# Design review of a nanobody against an iron-molybdenum cofactor biosynthesis protein

The target is an iron-molybdenum cofactor biosynthesis protein from a candidate division WOR-3 bacterium, and the sequence used may be one domain of it.

Target sequence: MIKKIATASEDGKVLSSHFGRAKGFVIIEVENSEIKSISFVPNSEPCGNHECDEYHGEHHSRGSKHERILKNLEGVDIVIAGGMGGAIYEELKRAGKQVFITDQRDIMEAIKLLLEGKLDNLEELLH

Starting nanobody (VHH) sequence: QVQLQESGGGLVQAGGSLRLSCAASGRTSGVGNIGWFRQAPGKEREFVAAINLLFGTTKYVDSVKGRFTISRDNSKNTVYLEMNSLKPEDTAVYYCGAILRGARSSDPVDDVSYWGQGTQVTVSS

This is the structural model for those sequences.
Amino acid sequence: MIKKIATASEDGKVLSSHFGRAKGFVIIEVENSEIKSISFVPNSEPCGNHECDEYHGEHHSRGSKHERILKNLEGVDIVIAGGMGGAIYEELKRAGKQVFITDQRDIMEAIKLLLEGKLDNLEELLH
Amino acid sequence: QVQLQESGGGLVQAGGSLRLSCAASGRTSGVGNIGWFRQAPGKEREFVAAINLLFGTTKYVDSVKGRFTISRDNSKNTVYLEMNSLKPEDTAVYYCGAILRGARSSDPVDDVSYWGQGTQVTVSS
Repeated sequence: MIKKIATASEDGKVLSSHFGRAKGFVIIEVENSEIKSISFVPNSEPCGNHECDEYHGEHHSRGSKHERILKNLEGVDIVIAGGMGGAIYEELKRAGKQVFITDQRDIMEAIKLLLEGKLDNLEELLH
Repeated sequence: QVQLQESGGGLVQAGGSLRLSCAASGRTSGVGNIGWFRQAPGKEREFVAAINLLFGTTKYVDSVKGRFTISRDNSKNTVYLEMNSLKPEDTAVYYCGAILRGARSSDPVDDVSYWGQGTQVTVSS
């Protein structure tokens, strides 16, 4: 079976503690214990008007931002992050995703631990 | 705290088959792997097989490859060890072990946080 893993990153190598606002996502496909692909997908606005999320400046846009994140992660089974807000964490779980919050910095080390069943989920790192 | 209950052990002739079951209960959400281990009299407990609960991938000690199969119930509460082509040297107490996701040891036996009570498998010639 194929599993798709998303991690938030600024540089494609290190986990971001700001999952929803990172520069992008490293997407890893795993089949039969093997990494089949690794790609970096820039984090872009889903809104047709590029200014719509930034104009609010208030917590209103949080719901719209979460909808964008969930849309961008469609087809993703597993999420790994260095941190995220509690609300998006619960929304990802409600969407059926397995979520791991970790103190690992290196994405590939986190993936190695995940594949071995040894990556912990540290909920105390939620914001 | 995870509770593990093994069943299915017994006496079997060489060349025969047994199926062991490990029922897991309690706080199982932190478990990354479930494994089967065995201990013959006077010997150290040794790794036999493990299954990753997220990816379903399996690992086996070389001496059982092609003969033993680890699998799990879709409900995720029960793990099985199907043992075929049994040999007298497979005689041991078989234990189910739960390995938590934070485990970092290089020896699978040292990674186990919760053990079952064990079930005896005896293979006669």

The site has two adjoining parts. One is a hydrophobic patch, where the target's strand residues Val30, Ile78 and Phe100 meet its helical Leu114 and Leu115. The other is the end of that helix and the loop after it, Glu116 to Asp120, which offer backbone groups for hydrogen bonding and the positive charge of Lys118.

The starting binder covers the patch with Leu54 and Phe55 of CDR2 and reaches the loop with CDR3. Numbering is sequential along each chain and follows no antibody scheme. All structures here, and all judgments of whether a mutation strengthens, weakens or maintains binding, are computed rather than measured.

Step 1. The binder takes tryptophan in place of Leu54, tyrosine in place of Leu100 and lysine in place of Arg104, for a large predicted loss against the starting design. Leu54 rests against the target's Ile78, Phe100 and Leu114. In CDR3, Arg104 hydrogen-bonds to the backbone of target Lys118, while Leu100 has no consistent contact. The variant cannot be placed reliably on the target. Tryptophan may be too bulky for the space leucine fills, but any of the three mutations could be responsible.

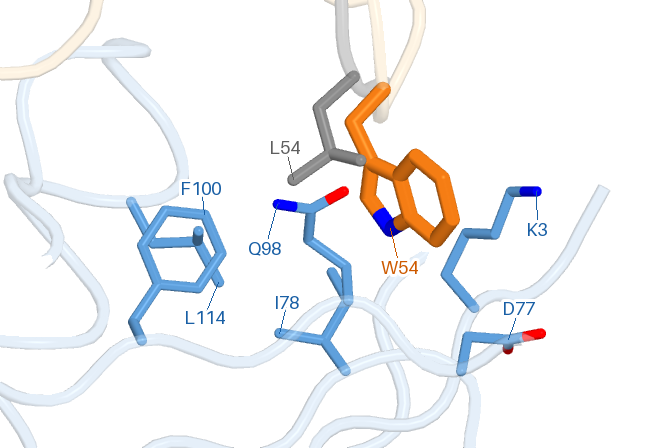
Tryptophan in place of Leu54, near target Ile78, Phe100 and Leu114, with the old side chain gray, the new one orange and the target's residues blue. In every panel, a dashed line is a polar contact in that particular model; the text counts only contacts that most of the models share.

Step 2. Arginine in place of Asn52, together with asparagine in place of Gly102, is strongly disfavored by the calculation. Asn52, in CDR2, hydrogen-bonds to the backbone of target Leu115, whereas Gly102, in CDR3, only grazes target Lys118 and Asp120. No dependable binding mode emerges for the variant. A long, charged arginine plausibly cannot fit where a short amide meets the helix end, though this step does not separate the two mutations.

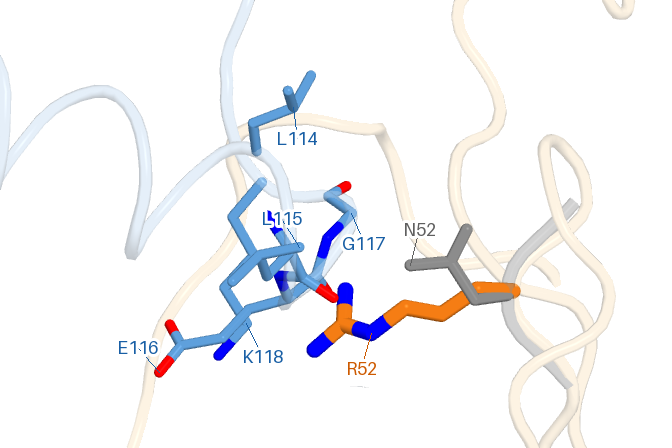
Arginine in place of Asn52, laid onto the earlier design's pose beside target Leu114 through Lys118.

Step 3. Phenylalanine in place of Gly32 and glutamine in place of Arg101 are together predicted to diminish binding sharply. Gly32, in CDR1, lightly touches target Gly117, and Arg101, in CDR3, lies against target Phe100 and Leu119. The variant's position is too uncertain to assign contacts. The new ring may crowd the target's loop, or glutamine may cover less surface than arginine. The starting design remains the best so far.

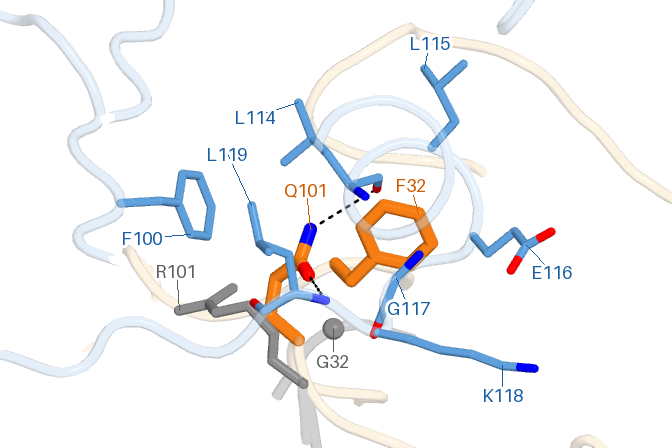
Glutamine in place of Arg101 and phenylalanine in place of Gly32, with target Phe100 and Leu114 through Leu119.

Step 4. Methionine in place of Ile34 is predicted to be tolerated, with essentially no change. Neither side chain at this CDR1 position keeps a contact with the target, which fits a neutral exchange of one hydrophobic residue for another. Elsewhere, binder Arg104 gains packing against target Leu113, to no evident benefit. The best design so far keeps its isoleucine.

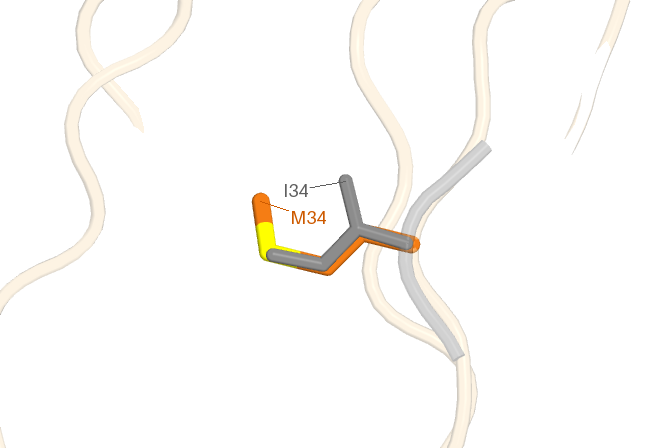
Methionine in place of Ile34, with no target residue near enough to be drawn.

Step 5. Asparagine in place of Gly102 with threonine in place of Ala103 is computed to be favorable. Both original CDR3 residues only brush the target's loop, and Asn102 likewise just reaches target Asp120. Thr103, however, hydrogen-bonds to target Lys118 through both its backbone and its side chain. Nearby, binder Arg101 adds packing against target Gly117 and Lys118 and a hydrogen bond to the backbone of Leu119. CDR3 appears to settle more closely along the loop. The contacts point toward threonine, but the credit belongs to the pair, and both mutations are carried forward.

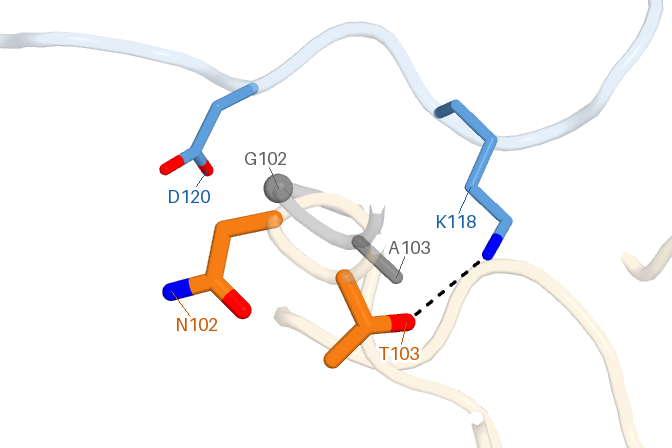
Threonine in place of Ala103 and asparagine in place of Gly102, with target Lys118 and Asp120.

Step 6. Tyrosine in place of Asn52 is predicted to be very damaging. Asparagine's hydrogen bond to the backbone of target Leu115 gives way to one from tyrosine to the backbone of Leu114, and the ring presses against Leu114, Leu115 and Gly117. The nanobody also shifts. Its Asn33 trades the backbone of target Glu116 for that of Gly117, its Phe55 leaves target Ile78, and its Thr57 loses a hydrogen bond to target Ser33. Although binder Arg101 picks up target Asp120 and Leu122, the likely reading is that the larger side chain makes its contacts by displacing a better overall fit.

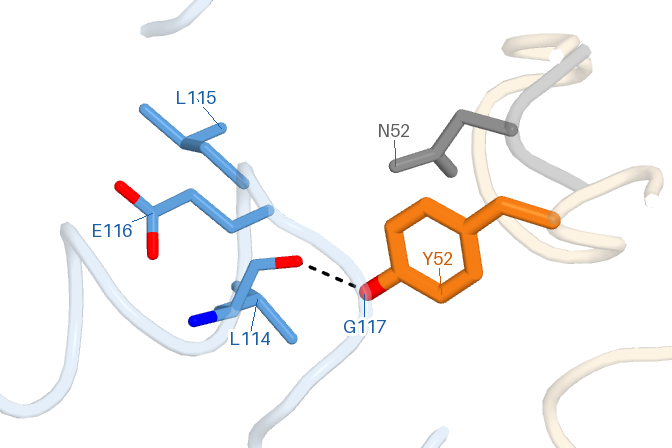
Tyrosine in place of Asn52, with target Leu114, Leu115, Glu116 and Gly117.

Step 7. Lysine in place of Asn52, valine in place of Thr57 and tyrosine in place of Arg104 bring a large predicted loss. The original residues all make hydrogen bonds to the target: Asn52 to the Leu115 backbone, Thr57 to Ser33, and Arg104 to the Lys118 backbone. Thr57, in CDR2, also touches target Asn32. The calculation finds no convincing complex for the variant. Valine lacks threonine's hydroxyl, and the other replacements alter reach and shape, so several polar contacts may fail at once.

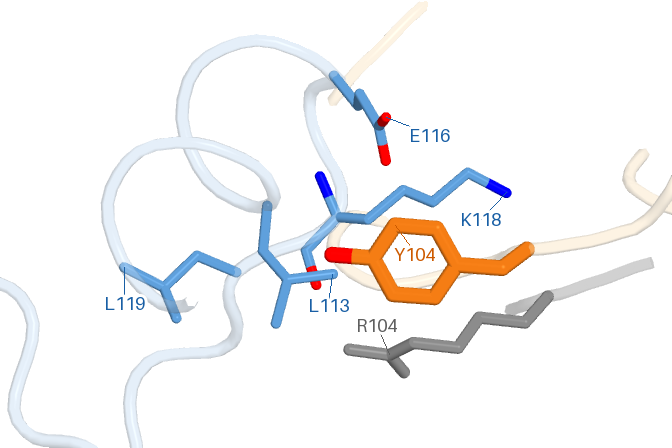
Tyrosine in place of Arg104, overlaid on the earlier design's pose with target Leu113, Glu116, Lys118 and Leu119.

Step 8. The combination of lysine in place of Asn33, arginine in place of Asn52 and glycine in place of Asp111 is computed to be highly unfavorable. The two asparagines hold the target's backbone at Glu116 and Leu115, and Asp111, in CDR3, forms a salt bridge with target Lys118. Where the variant sits is unresolved. Removing an acid while adding two long bases near a target lysine probably harms both charge pairing and fit, although the individual effects are unknown.

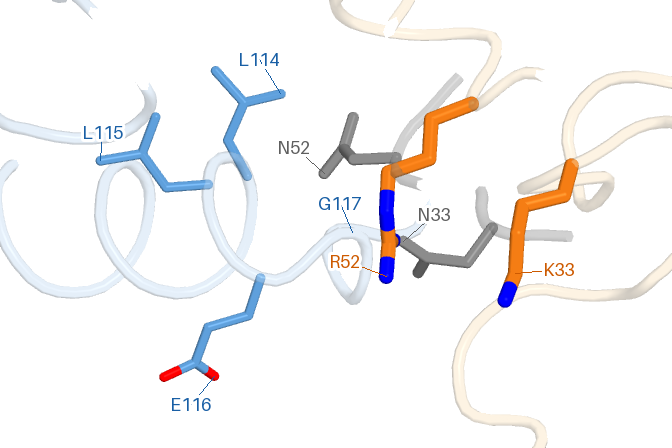
Arginine in place of Asn52 and lysine in place of Asn33, with target Leu114 through Gly117.

Step 9. With phenylalanine in place of Leu54 and proline in place of Phe55, the design is heavily disfavored by the calculation. Leu54 contacts the target's Ile78, Gln98, Phe100 and Leu114, while Phe55 spreads over its Lys3, Val30, Ile78, Leu114 and Leu115. The variant has no trustworthy placement. Proline offers much less surface than phenylalanine and restricts the backbone, and a ring at position 54 may not fit. Nonpolar character alone seems insufficient for this patch.

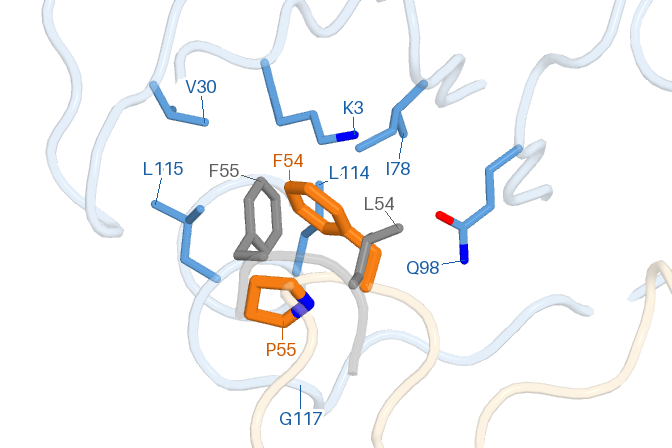
Phenylalanine in place of Leu54 and proline in place of Phe55, with target residues including Val30, Ile78, Leu114 and Leu115.

Step 10. Arginine in place of Asn33 is predicted to diminish binding greatly. This CDR1 asparagine hydrogen-bonds to the backbone of target Glu116, whereas arginine merely skims Glu116, Gly117 and Lys118. The effect extends to CDR3, where Thr103 loses its hydrogen bonds to target Lys118 and Asp111 loses its salt bridge to the same residue. A long, positive side chain here may disturb the lysine's pairing with CDR3, through bulk or repulsion. The step 5 design remains the best so far.

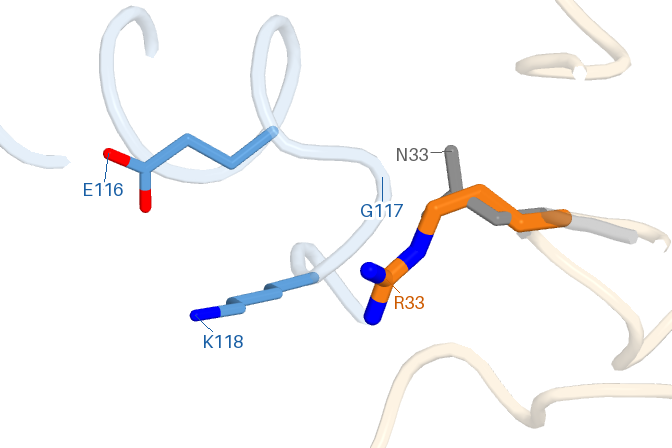
Arginine in place of Asn33, with target Glu116, Gly117 and Lys118.

Step 11. Glutamate in place of Asp111 gives a predicted gain. Both acids form the salt bridge with target Lys118, but glutamate is longer by a methylene group. Binder Arg101 gains packing against target Asp120 while losing its hydrogen bond to the Leu119 backbone, and binder Arg104 now lies against target Lys118. The extra reach may let the charges pair with CDR3 in a more comfortable position. Glu111 joins the best design so far.

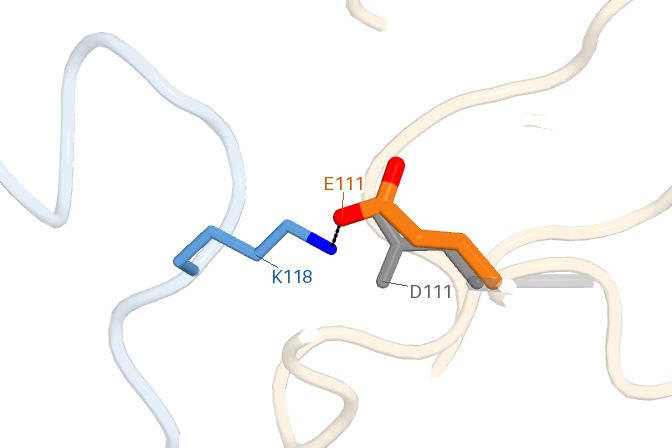
Glutamate in place of Asp111, with target Lys118.

Step 12. Tyrosine in place of Arg104, this time alone, is computed to be strongly unfavorable. Arginine both hydrogen-bonds to the backbone of target Lys118 and rests against that residue, and with tyrosine no clear docking arrangement is found. A rigid, neutral ring presumably cannot reproduce the reach and hydrogen bonding of arginine's guanidinium group. That reading also fits steps 1 and 7, where Arg104 is replaced alongside other residues.

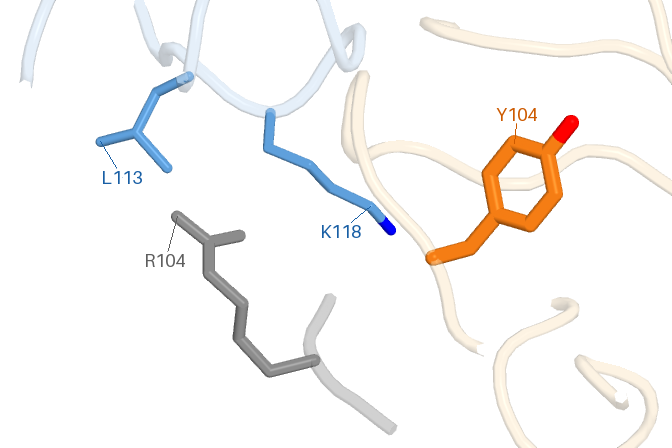
Tyrosine in place of Arg104, superimposed on the earlier design's pose with target Leu113 and Lys118.

Step 13. Alanine in place of Gly32 is predicted to be severely damaging. Glycine makes only a marginal contact with target Gly117, yet adding a methyl group leaves the nanobody without a well-defined position on the target. The contact alone does not explain so large an effect. CDR1 may need a backbone shape that glycine allows, or there may be no room for a side chain, and either would also fit the phenylalanine variant of step 3.

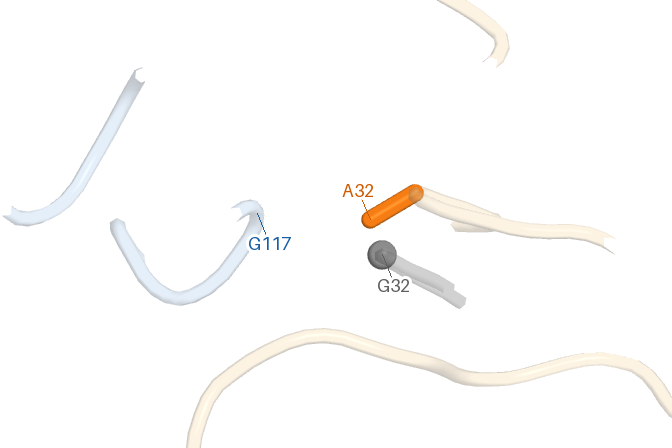
Alanine in place of Gly32, with target Gly117.

Step 14. Methionine in place of Ile34, glutamate in place of Gly56 and serine in place of Thr103 are jointly predicted to boost binding. Position 34 still has no lasting target contact. Glu56, in CDR2, reaches target Met1, where glycine had no regular partner. Ser103 keeps the hydrogen bond that threonine's backbone makes to target Lys118, and binder Phe55 loses a contact with target Ile5. The added contact at Met1 is a possible source of the gain, but no mutation is isolated here. All three are carried forward.

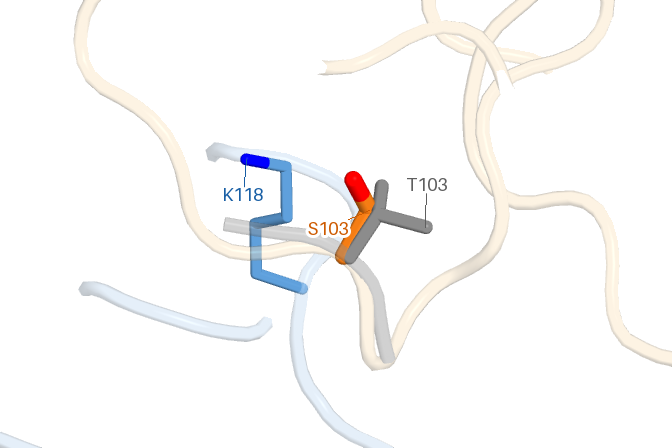
Serine in place of Thr103, with target Lys118.

Step 15. Phenylalanine in place of Glu56 and tryptophan in place of Ser103 produce a large predicted loss. Glu56's contact with target Met1 and Ser103's backbone hydrogen bond to target Lys118 both disappear, and neither aromatic residue finds a stable contact of its own. Binder Glu111 also loses its salt bridge with that lysine. Tryptophan may push CDR3 off the loop, though the phenylalanine could contribute too.

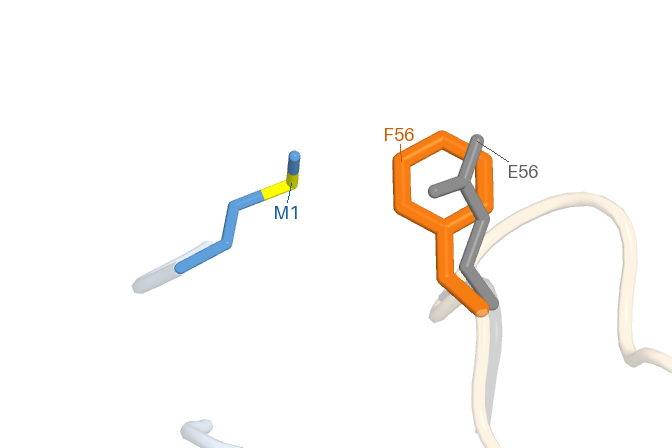
Phenylalanine in place of Glu56, with target Met1.

The best design overall is that of step 14. Relative to the start, it carries Met34, Glu56, Asn102, Ser103 and Glu111. Together these give a large predicted gain, and the interface is modelled with confidence.

Final nanobody sequence: QVQLQESGGGLVQAGGSLRLSCAASGRTSGVGNMGWFRQAPGKEREFVAAINLLFETTKYVDSVKGRFTISRDNSKNTVYLEMNSLKPEDTAVYYCGAILRNSRSSDPVDEVSYWGQGTQVTVSS

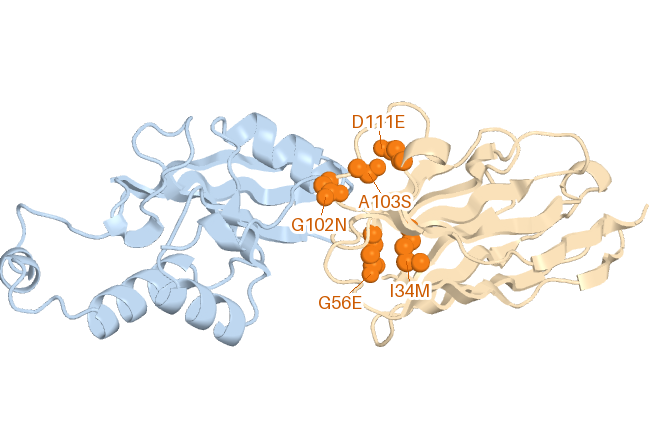
The whole final complex, with the target pale blue, the binder pale orange and the side chains that differ from the start as orange spheres.

The predictions favor a binder that covers the hydrophobic patch and closely follows the target's backbone from Leu115 to Asp120. On the patch, they favor leucine at binder position 54 and phenylalanine at 55, although alternatives appear only in combined mutations. At the helix end, they favor the short amides of binder Asn33 and Asn52, with glycine at 32. Binder Glu56 and Thr57 add polar side chains that touch target Met1 and Ser33.

Along the loop, the favored designs center on target Lys118. The binder meets it with arginine at 104, a small hydroxyl-bearing residue at 103 and an acid at 111, where glutamate is computed to be better than aspartate, while its Arg101 stretches across target Phe100 and the loop. The calculations argue against a side chain at 32, long or bulky residues at 33 and 52, tyrosine at 104 and, less certainly, proline at 55 or large aromatics at 54, 56 and 103. New contacts are unlikely to help if they shift the nanobody or cost it the pairing with Lys118.